# Redesigning a Nanobody Against a Nucleoside Diphosphate Kinase Regulator

The target is a regulator of nucleoside diphosphate kinase from Verrucomicrobiota, and the sequence used may be a single domain of it. Its best-known relative, Rnk of *Escherichia coli*, resembles the Gre factors that bind RNA polymerase.

Target sequence: MNTIQVTQNDYNTLMELLARNPGETNDEKTRQGALLSELLRADILPEAEIAPDVITLRRRARLVELESGDVLDYTLVLPQEADVSEGRISILAPLGTAMLGFRRGDVFEWTMPGGTMKLKVENVLRG

The binder is a nanobody, a single antibody domain that recognizes its partner mostly through three loops, CDR1 to CDR3. Residues are numbered sequentially along each chain as shown, not by an antibody scheme.

Starting nanobody: QVQLQESGGGLVQPGGSLRLSCAASGTSYLSYFMGWYRQAPGKERELVASITMSGRATYAESVEGRFTISRDNVKNTLYLQMNSLKPEDTAMYYCRDLIIDSWGQGTQVTVSS

The site on the target combines two kinds of surface. One is greasy and partly aromatic, with Leu72, Tyr74, Val84, Ile89, Leu95, Trp110, Met112 and Met117. The other is charged and mostly acidic, with Glu28, Glu65, Glu67 and Asp70, though the basic Arg31 lies close to Glu28. In the starting model, the nanobody's Phe33, Leu98, Ile99 and Ile100 covered greasy surface, Arg56 paired with Glu65 and Glu67, and Asp101 paired with Arg31.

Structures and rankings alike were computed, not measured, so real binding could turn out differently. Each design was ranked by predicted binding against the parent sequence, meaning the best design up to that point.

## 1. Ser50Asp

The first mutation was in CDR2, where the nanobody's Ser50 made only light contact with the target's Gly114. Asp50 introduced a negative charge and a larger side chain. The design ranked worse than the parent sequence, which was kept. The model did not settle on a reliable placement, so its contacts cannot explain the result. One possibility is that a charge was poorly accommodated beside a glycine that offers no side chain to pair with it.

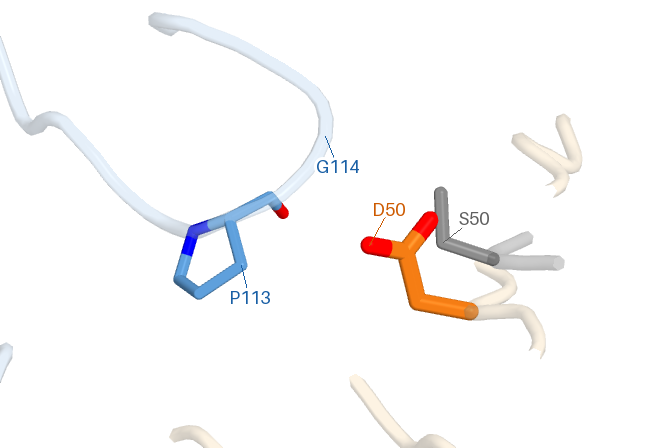
Ser50Asp in CDR2, with the old side chain in gray, the new one in orange and target residues Pro113 and Gly114 in blue. These views use one predicted model apiece and draw its polar contacts as dashes; a bond that most other predictions lack is treated as absent in the text.

## 2. Ile99Thr

Ile99, in CDR3, packed against the target's Tyr74, Leu95 and Trp110. Threonine is smaller and more polar. This design ranked better and became the parent sequence, carrying Thr99 forward. Thr99 still packed on Leu95 and Trp110, and its backbone now hydrogen-bonded with that of Leu95. Nearby, the backbone of Tyr32 gained a hydrogen bond to Tyr74, Tyr32 also packed on Met117, and Ile100 reached Ala93. The smaller side chain probably let the surrounding loops fit more closely.

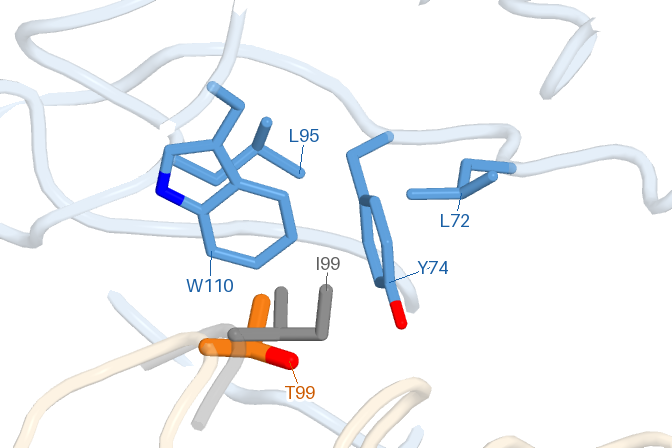
Ile99Thr in CDR3, beside target residues Leu72, Tyr74, Leu95 and Trp110.

## 3. Tyr29Asn

In the new parent sequence, Tyr29 of CDR1 packed on the target's Ser85. Asparagine replaced this large aromatic ring with a short polar group. The design ranked about level with the parent sequence, which stayed in place. Asn29 made just a light contact with Val84. The tyrosine's single packing contact may simply have contributed little.

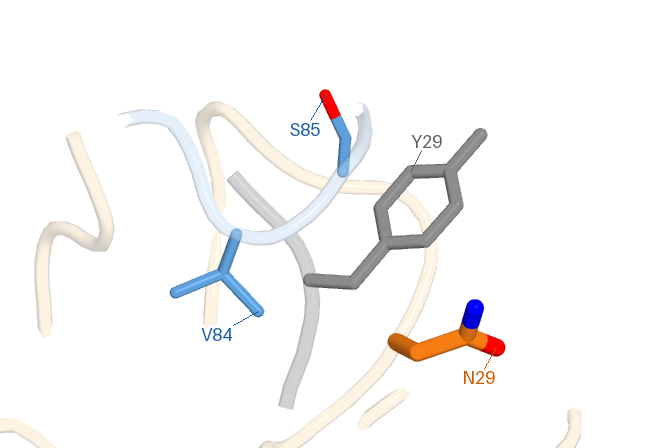
Tyr29Asn in CDR1, near target residues Val84 and Ser85.

## 4. Ser54Lys

Ser54, in CDR2, hydrogen-bonded to the target's Asp70. Lysine brought a positive charge towards this acidic residue, but also a much longer side chain. The mutation was computed to be strongly unfavorable, and Ser54 was retained. Lys54 packed on Ser68 and made no contact with Asp70. Arg96 gained a salt bridge with Glu28, but Arg56 lost its salt bridge with Glu65, Tyr29 left Ser85, and the Tyr32 backbone lost its hydrogen bond to Tyr74. The longer side chain may have disturbed its neighbors, a cost that opposite charge alone did not repay.

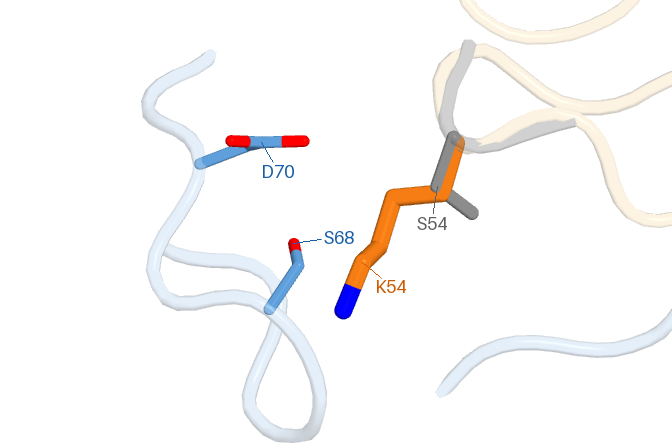
Ser54Lys in CDR2, with the old binder laid onto the new pose and target residues Ser68 and Asp70 shown.

## 5. Arg56Asp

Also in CDR2, Arg56 formed a salt bridge with the target's Glu65. Aspartate reversed its charge. The design ranked worse, so the arginine remained. Asp56 held no steady contact with the target, and the packing that Ser31 gained on Val84 did not make up for it. The likely reason is electrostatic: a negative side chain cannot pair with Glu65 and would tend to be repelled by it.

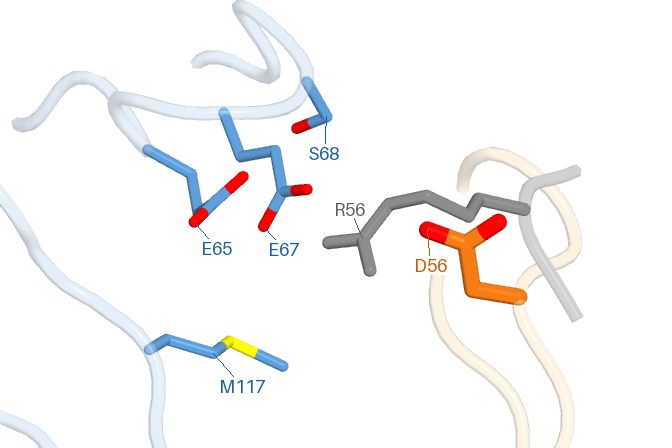
Arg56Asp in CDR2, facing target residues Glu65, Glu67, Ser68 and Met117.

## 6. Ser31Arg

Ser31, in CDR1, lightly touched the target's Tyr74 and Val84. Arginine added both length and positive charge at this spot. The design ranked far worse, and the parent sequence was unchanged. No dependable placement emerged from the model, so the contacts do not show why. Room for so large a side chain may have been lacking.

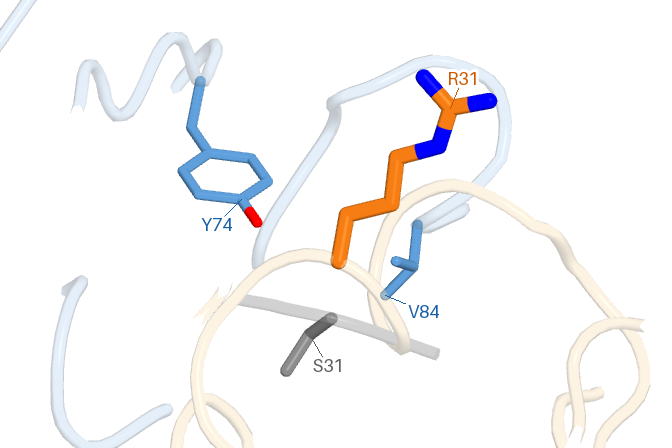
Ser31Arg in CDR1, laid onto the earlier design's pose beside target residues Tyr74 and Val84.

## 7. Ile100Leu

Ile100, in CDR3, packed on the target's Val84, Ile89 and Ala93. Leucine has the same number of atoms and is just as greasy, but it branches at a different point. Even so, the mutation was computed to be very unfavorable, and Ile100 stayed. Leu100 kept Val84 and Ile89 but lost Ala93, while neighboring Thr99 lost its backbone hydrogen bond with Leu95. Since size and greasiness barely changed, side-chain shape is the likeliest cause.

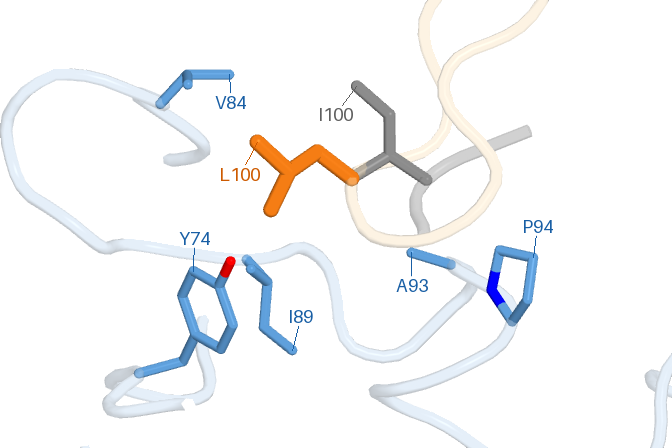
Ile100Leu in CDR3, among target residues Tyr74, Val84, Ile89, Ala93 and Pro94.

## 8. Thr99Phe

This mutation returned to position 99, where Thr99 packed on the target's Leu95 and Trp110 and shared a backbone hydrogen bond with Leu95. Phenylalanine offered a large aromatic ring to a partly aromatic surface. The design nevertheless ranked far worse than its parent, and Thr99 was kept. Phe99 packed on Leu72, Tyr74, Leu95 and Trp110 and preserved the backbone bond. However, the Tyr32 backbone lost its bond to Tyr74, and Phe33 no longer packed on Trp110. The ring was probably too bulky, winning contacts of its own at its neighbors' expense.

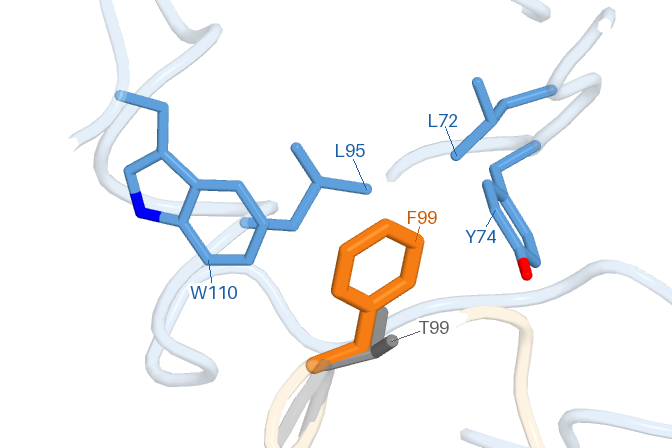
Thr99Phe in CDR3, against target residues Leu72, Tyr74, Leu95 and Trp110.

## 9. Phe33Tyr

Phe33, in CDR1, packed on the target's Trp110, Met112 and Met117. Tyrosine kept the ring and added one hydroxyl group. This design ranked better, so Tyr33 joined Thr99 in the parent sequence. The new side chain packed on the same three residues, and no new hydrogen bond appeared. The contacts therefore do not explain the gain; they show only that the added polar group was compatible with the packing.

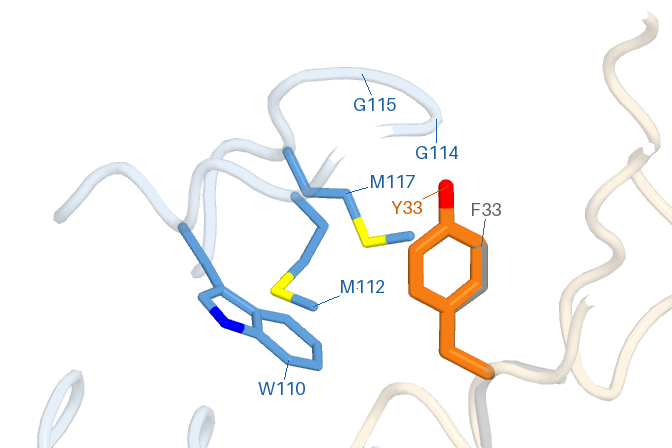
Phe33Tyr in CDR1, with target residues Trp110, Met112, Gly114, Gly115 and Met117.

## 10. Tyr29Gly, Thr58Asn, Leu98Glu and Thr99Val

Four mutations were made together. Beforehand, Tyr29 packed on the target's Val84 and Ser85, Thr58 lightly touched Gly114, Leu98 packed on Met112, and Thr99 made the Leu95 and Trp110 contacts already described. The combination ranked about the same as the parent sequence, and none of it was adopted. Gly29 lost steady contact, Asn58 hydrogen-bonded to the backbone of Gly114, and Glu98 still packed on Met112. Val99 added Tyr74 to its packing but lost the backbone bond with Leu95. Elsewhere, Ser28 packed on Val84, Ile100 left Ala93, and Arg96 came close to the like-charged Arg31. Gains and losses may have balanced, but the separate effects cannot be told apart.

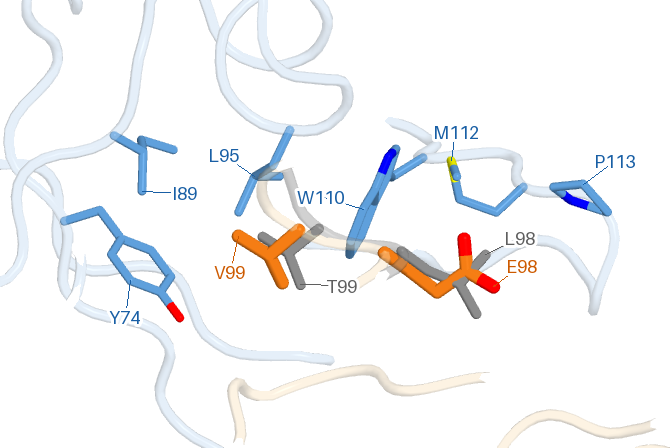
Thr99Val and Leu98Glu in CDR3, near target residues Tyr74, Ile89, Leu95, Trp110, Met112 and Pro113.

## 11. Ala57Thr

Ala57, in CDR2, had no steady contact with the target. Threonine was slightly larger and could form hydrogen bonds. The predicted ranking was essentially unchanged, and alanine was kept. Thr57 made no steady contact either, which fits a position that lies away from the interface.

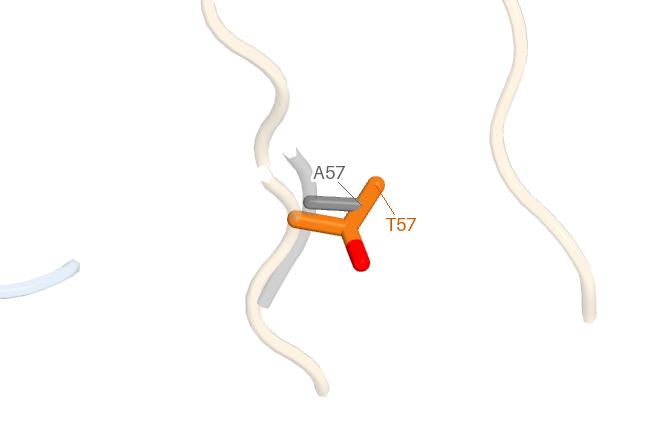
Ala57Thr in CDR2, with no target residue close enough to be drawn.

## 12. Met53Arg

Met53, another CDR2 residue, also lacked steady contact with the target. Arginine gave it a long, positively charged side chain. The design ranked level with the parent sequence, which kept its methionine. This was despite new contacts: Arg53 hydrogen-bonded to the backbone of Val71 and to Tyr74. Such bonds can replace ones made with water, which may be why they brought no clear predicted advantage.

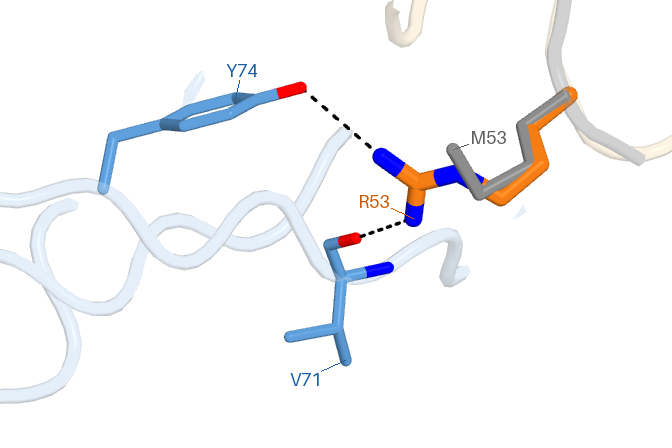
Met53Arg in CDR2, reaching towards target residues Val71 and Tyr74.

## 13. Ile100Arg

Position 100 was changed again, this time from the isoleucine that packed on the target's Val84, Ile89 and Ala93 to a long, charged arginine. The result was computed to be highly unfavorable, and Ile100 was retained. Arg100 packed only on Val84. A positive charge in a greasy pocket, with no acidic partner in contact, is a plausible reason.

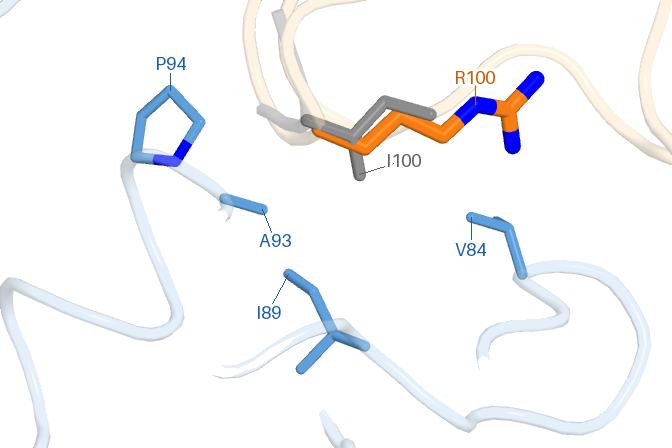
Ile100Arg in CDR3, beside target residues Val84, Ile89, Ala93 and Pro94.

## 14. Thr58Ile

Thr58, in CDR2, touched the target's Gly114 only lightly. Isoleucine has a similar branched shape but is greasier. The change was computed to be neutral, and the parent sequence stood. Ile58 made the same light contact, so the added greasiness apparently found little surface to cover.

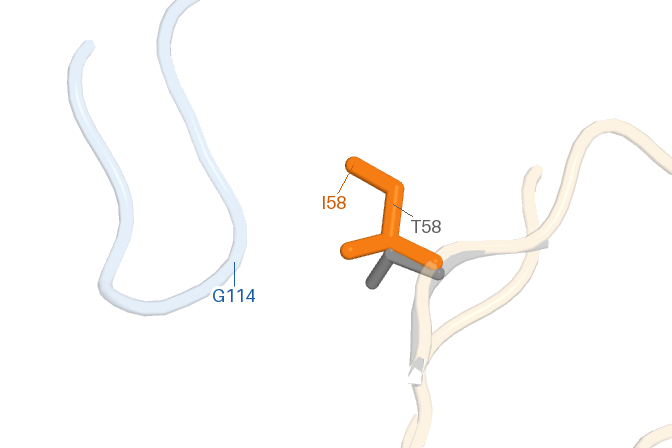
Thr58Ile in CDR2, next to target residue Gly114.

## 15. Ser31Phe

Ser31, the CDR1 residue lightly touching the target's Tyr74 and Val84, was next replaced by a large aromatic. The design ranked worse, and serine was kept. Phe31 found no steady contact. Asp70 lost its hydrogen bonds with Tyr32 and with the Ser54 side chain, although the Ser54 backbone gained one to it. Ile100 also left Ala93, while Thr58 packed on Gly114. The bulky ring may have pushed the neighboring residues out of place.

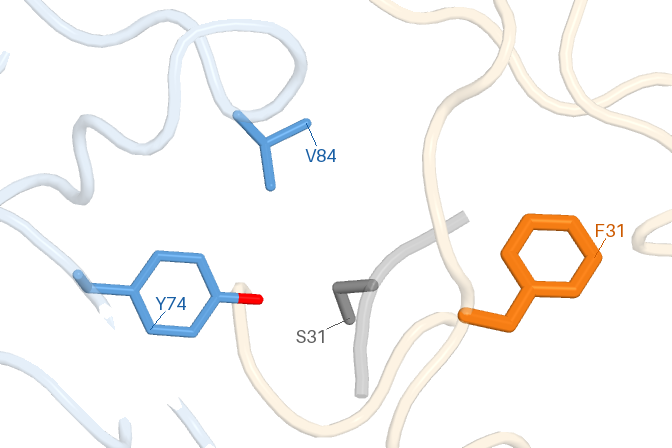
Ser31Phe in CDR1, close to target residues Tyr74 and Val84.

## 16. Tyr32Phe, Met53Arg, Leu98Gln and Asp101Gly

This design combined one CDR1 mutation, one in CDR2 and two in CDR3. Tyr32 hydrogen-bonded to the target's Asp70, packed on Asp70, Leu72 and Met117, and made a backbone hydrogen bond to Tyr74. Met53 had no steady contact, and Leu98 packed on Met112. Asp101 packed on Pro94 and formed a salt bridge with Arg31, but also sat near the like-charged Glu28.

The design ranked far better, and all four mutations entered the parent sequence. Phe32 packed on Glu65, Asp70, Leu72, Trp110 and Met117. Arg53 formed a salt bridge with Asp70 and hydrogen-bonded to the backbone of Val71. Gln98 remained on Met112, while Gly101 barely met Pro94. Arg96 gained a salt bridge with Asp27, Thr58 a hydrogen bond to the backbone of Gly114, and Tyr29 moved from Ser85 to Tyr74. Ser54 lost its bond to Asp70, and Ile100 its contact with Ala93. Better charge matching is a reasonable explanation, but the credit cannot be divided; Met53Arg alone had made no clear difference in the earlier parent sequence.

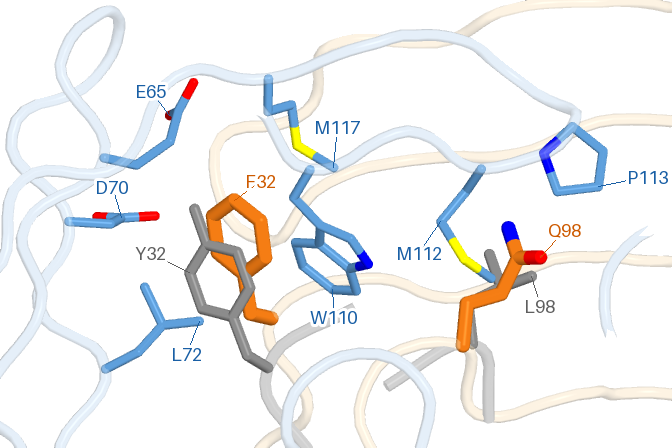
Tyr32Phe and Leu98Gln, with target residues Glu65, Asp70, Leu72, Trp110, Met112, Pro113 and Met117.

## 17. Tyr29Asp, Phe32Trp, Arg56Ser and Thr99Leu

Four contacting residues changed at once. Tyr29 packed on the target's Tyr74 and Val84, and Phe32 on the five residues just listed. Arg56 paired with Glu65 and packed on Glu67, while Thr99 held Leu95 and Trp110. The set was computed to be strongly unfavorable, and the parent sequence was kept. Asp29 and Ser56 lost steady contact. Trp32 hydrogen-bonded to Asp70 but left Trp110, and Leu99 packed on Tyr74 and Leu95, keeping its backbone bond but also leaving Trp110. Arg53 lost both its salt bridge with Asp70 and its bond to Val71. Loss of favorable charge pairing probably contributed, though the share of each mutation is unknown.

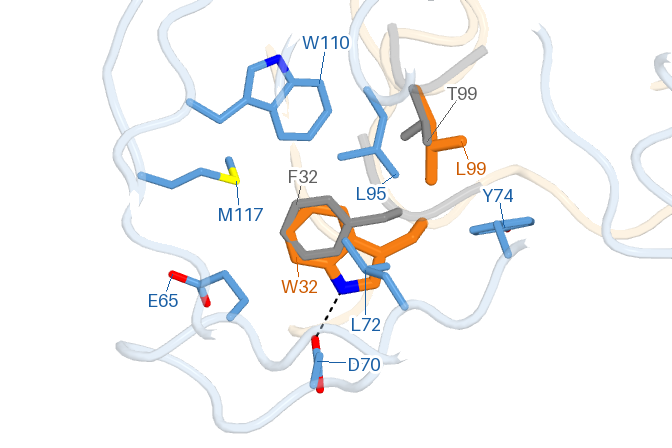
Phe32Trp and Thr99Leu, around target residues Glu65, Asp70, Leu72, Tyr74, Leu95, Trp110 and Met117.

## 18. Tyr29Met, Arg53Leu, Thr58Ser and Arg96Lys

This combination altered Tyr29, which packed on the target's Tyr74 and Val84; Arg53, which paired with Asp70 and bonded to the backbone of Val71; Thr58, which bonded to the backbone of Gly114; and Arg96, which paired with Asp27 and Glu28 despite lying near Arg31. The design ranked far worse than the parent sequence. Met29 packed on Ser85 instead, Leu53 only grazed Asp70, and Ser58 kept its hydrogen bond. Lys96 had no steady contact, although it retained the positive charge. Ser54 regained a bond to Asp70, and Thr99 packed on Tyr74. The lost salt bridges are the likeliest cause, but the mutations were not tested separately.

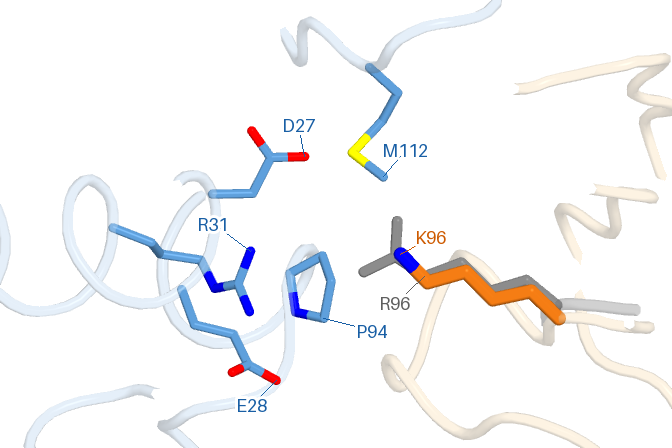
Arg96Lys in CDR3, near target residues Asp27, Glu28, Arg31, Pro94 and Met112.

## The best design and what this target wants

The best-ranked design was the one from the sixteenth trial. It differed from the start by Tyr32Phe, Phe33Tyr, Met53Arg, Leu98Gln, Ile99Thr and Asp101Gly, and its predicted binding ranked far better.

Final nanobody: QVQLQESGGGLVQPGGSLRLSCAASGTSYLSFYMGWYRQAPGKERELVASITRSGRATYAESVEGRFTISRDNVKNTLYLQMNSLKPEDTAMYYCRDQTIGSWGQGTQVTVSS

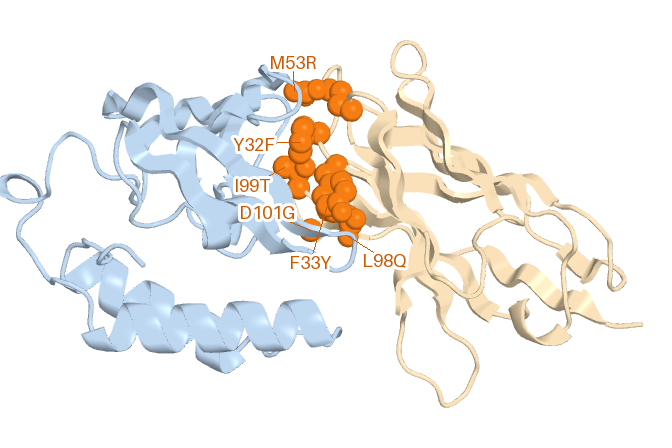
The whole final complex, with the target in pale blue, the binder in pale orange and side chains that differ from the start as orange spheres.

The predictions favor a binder that treats the two parts of this site differently. On the greasy part, aromatic rings at binder positions 32 and 33 cover Leu72, Trp110, Met112 and Met117. Tyrosine was favored over phenylalanine at 33; phenylalanine at 32 was tested only within the successful combination. Position 100 favors isoleucine specifically, since both leucine and arginine ranked far worse. Position 99 favors a compact side chain: threonine improved on isoleucine, and phenylalanine was strongly unfavorable. Valine appeared only in a neutral combination and leucine only in a losing one.

Facing the target's acidic residues, the models favor arginine. Arg56 pairs with Glu65, and reversing its charge was unfavorable. Arg53 and Arg96 pair with Asp70 and with Asp27 and Glu28, but their value is less certain because it was never isolated in the final sequence. Positive charge alone is not enough, as Ser54Lys showed. Removing the acidic side chain at 101, near Glu28, may also have helped, though it too was tested only in combination.

Small residues are favored at positions 31, 50 and 54, where every larger replacement ranked worse. Positions 57 and 58 tolerated the single changes tried, so they offer little to gain. Position 29 accepted asparagine, while its other replacements came only in combinations. Overall, the predictions advise against bulk where loops sit close to the target, negative charge facing Glu65, and charge in the pocket around Val84 and Ile89.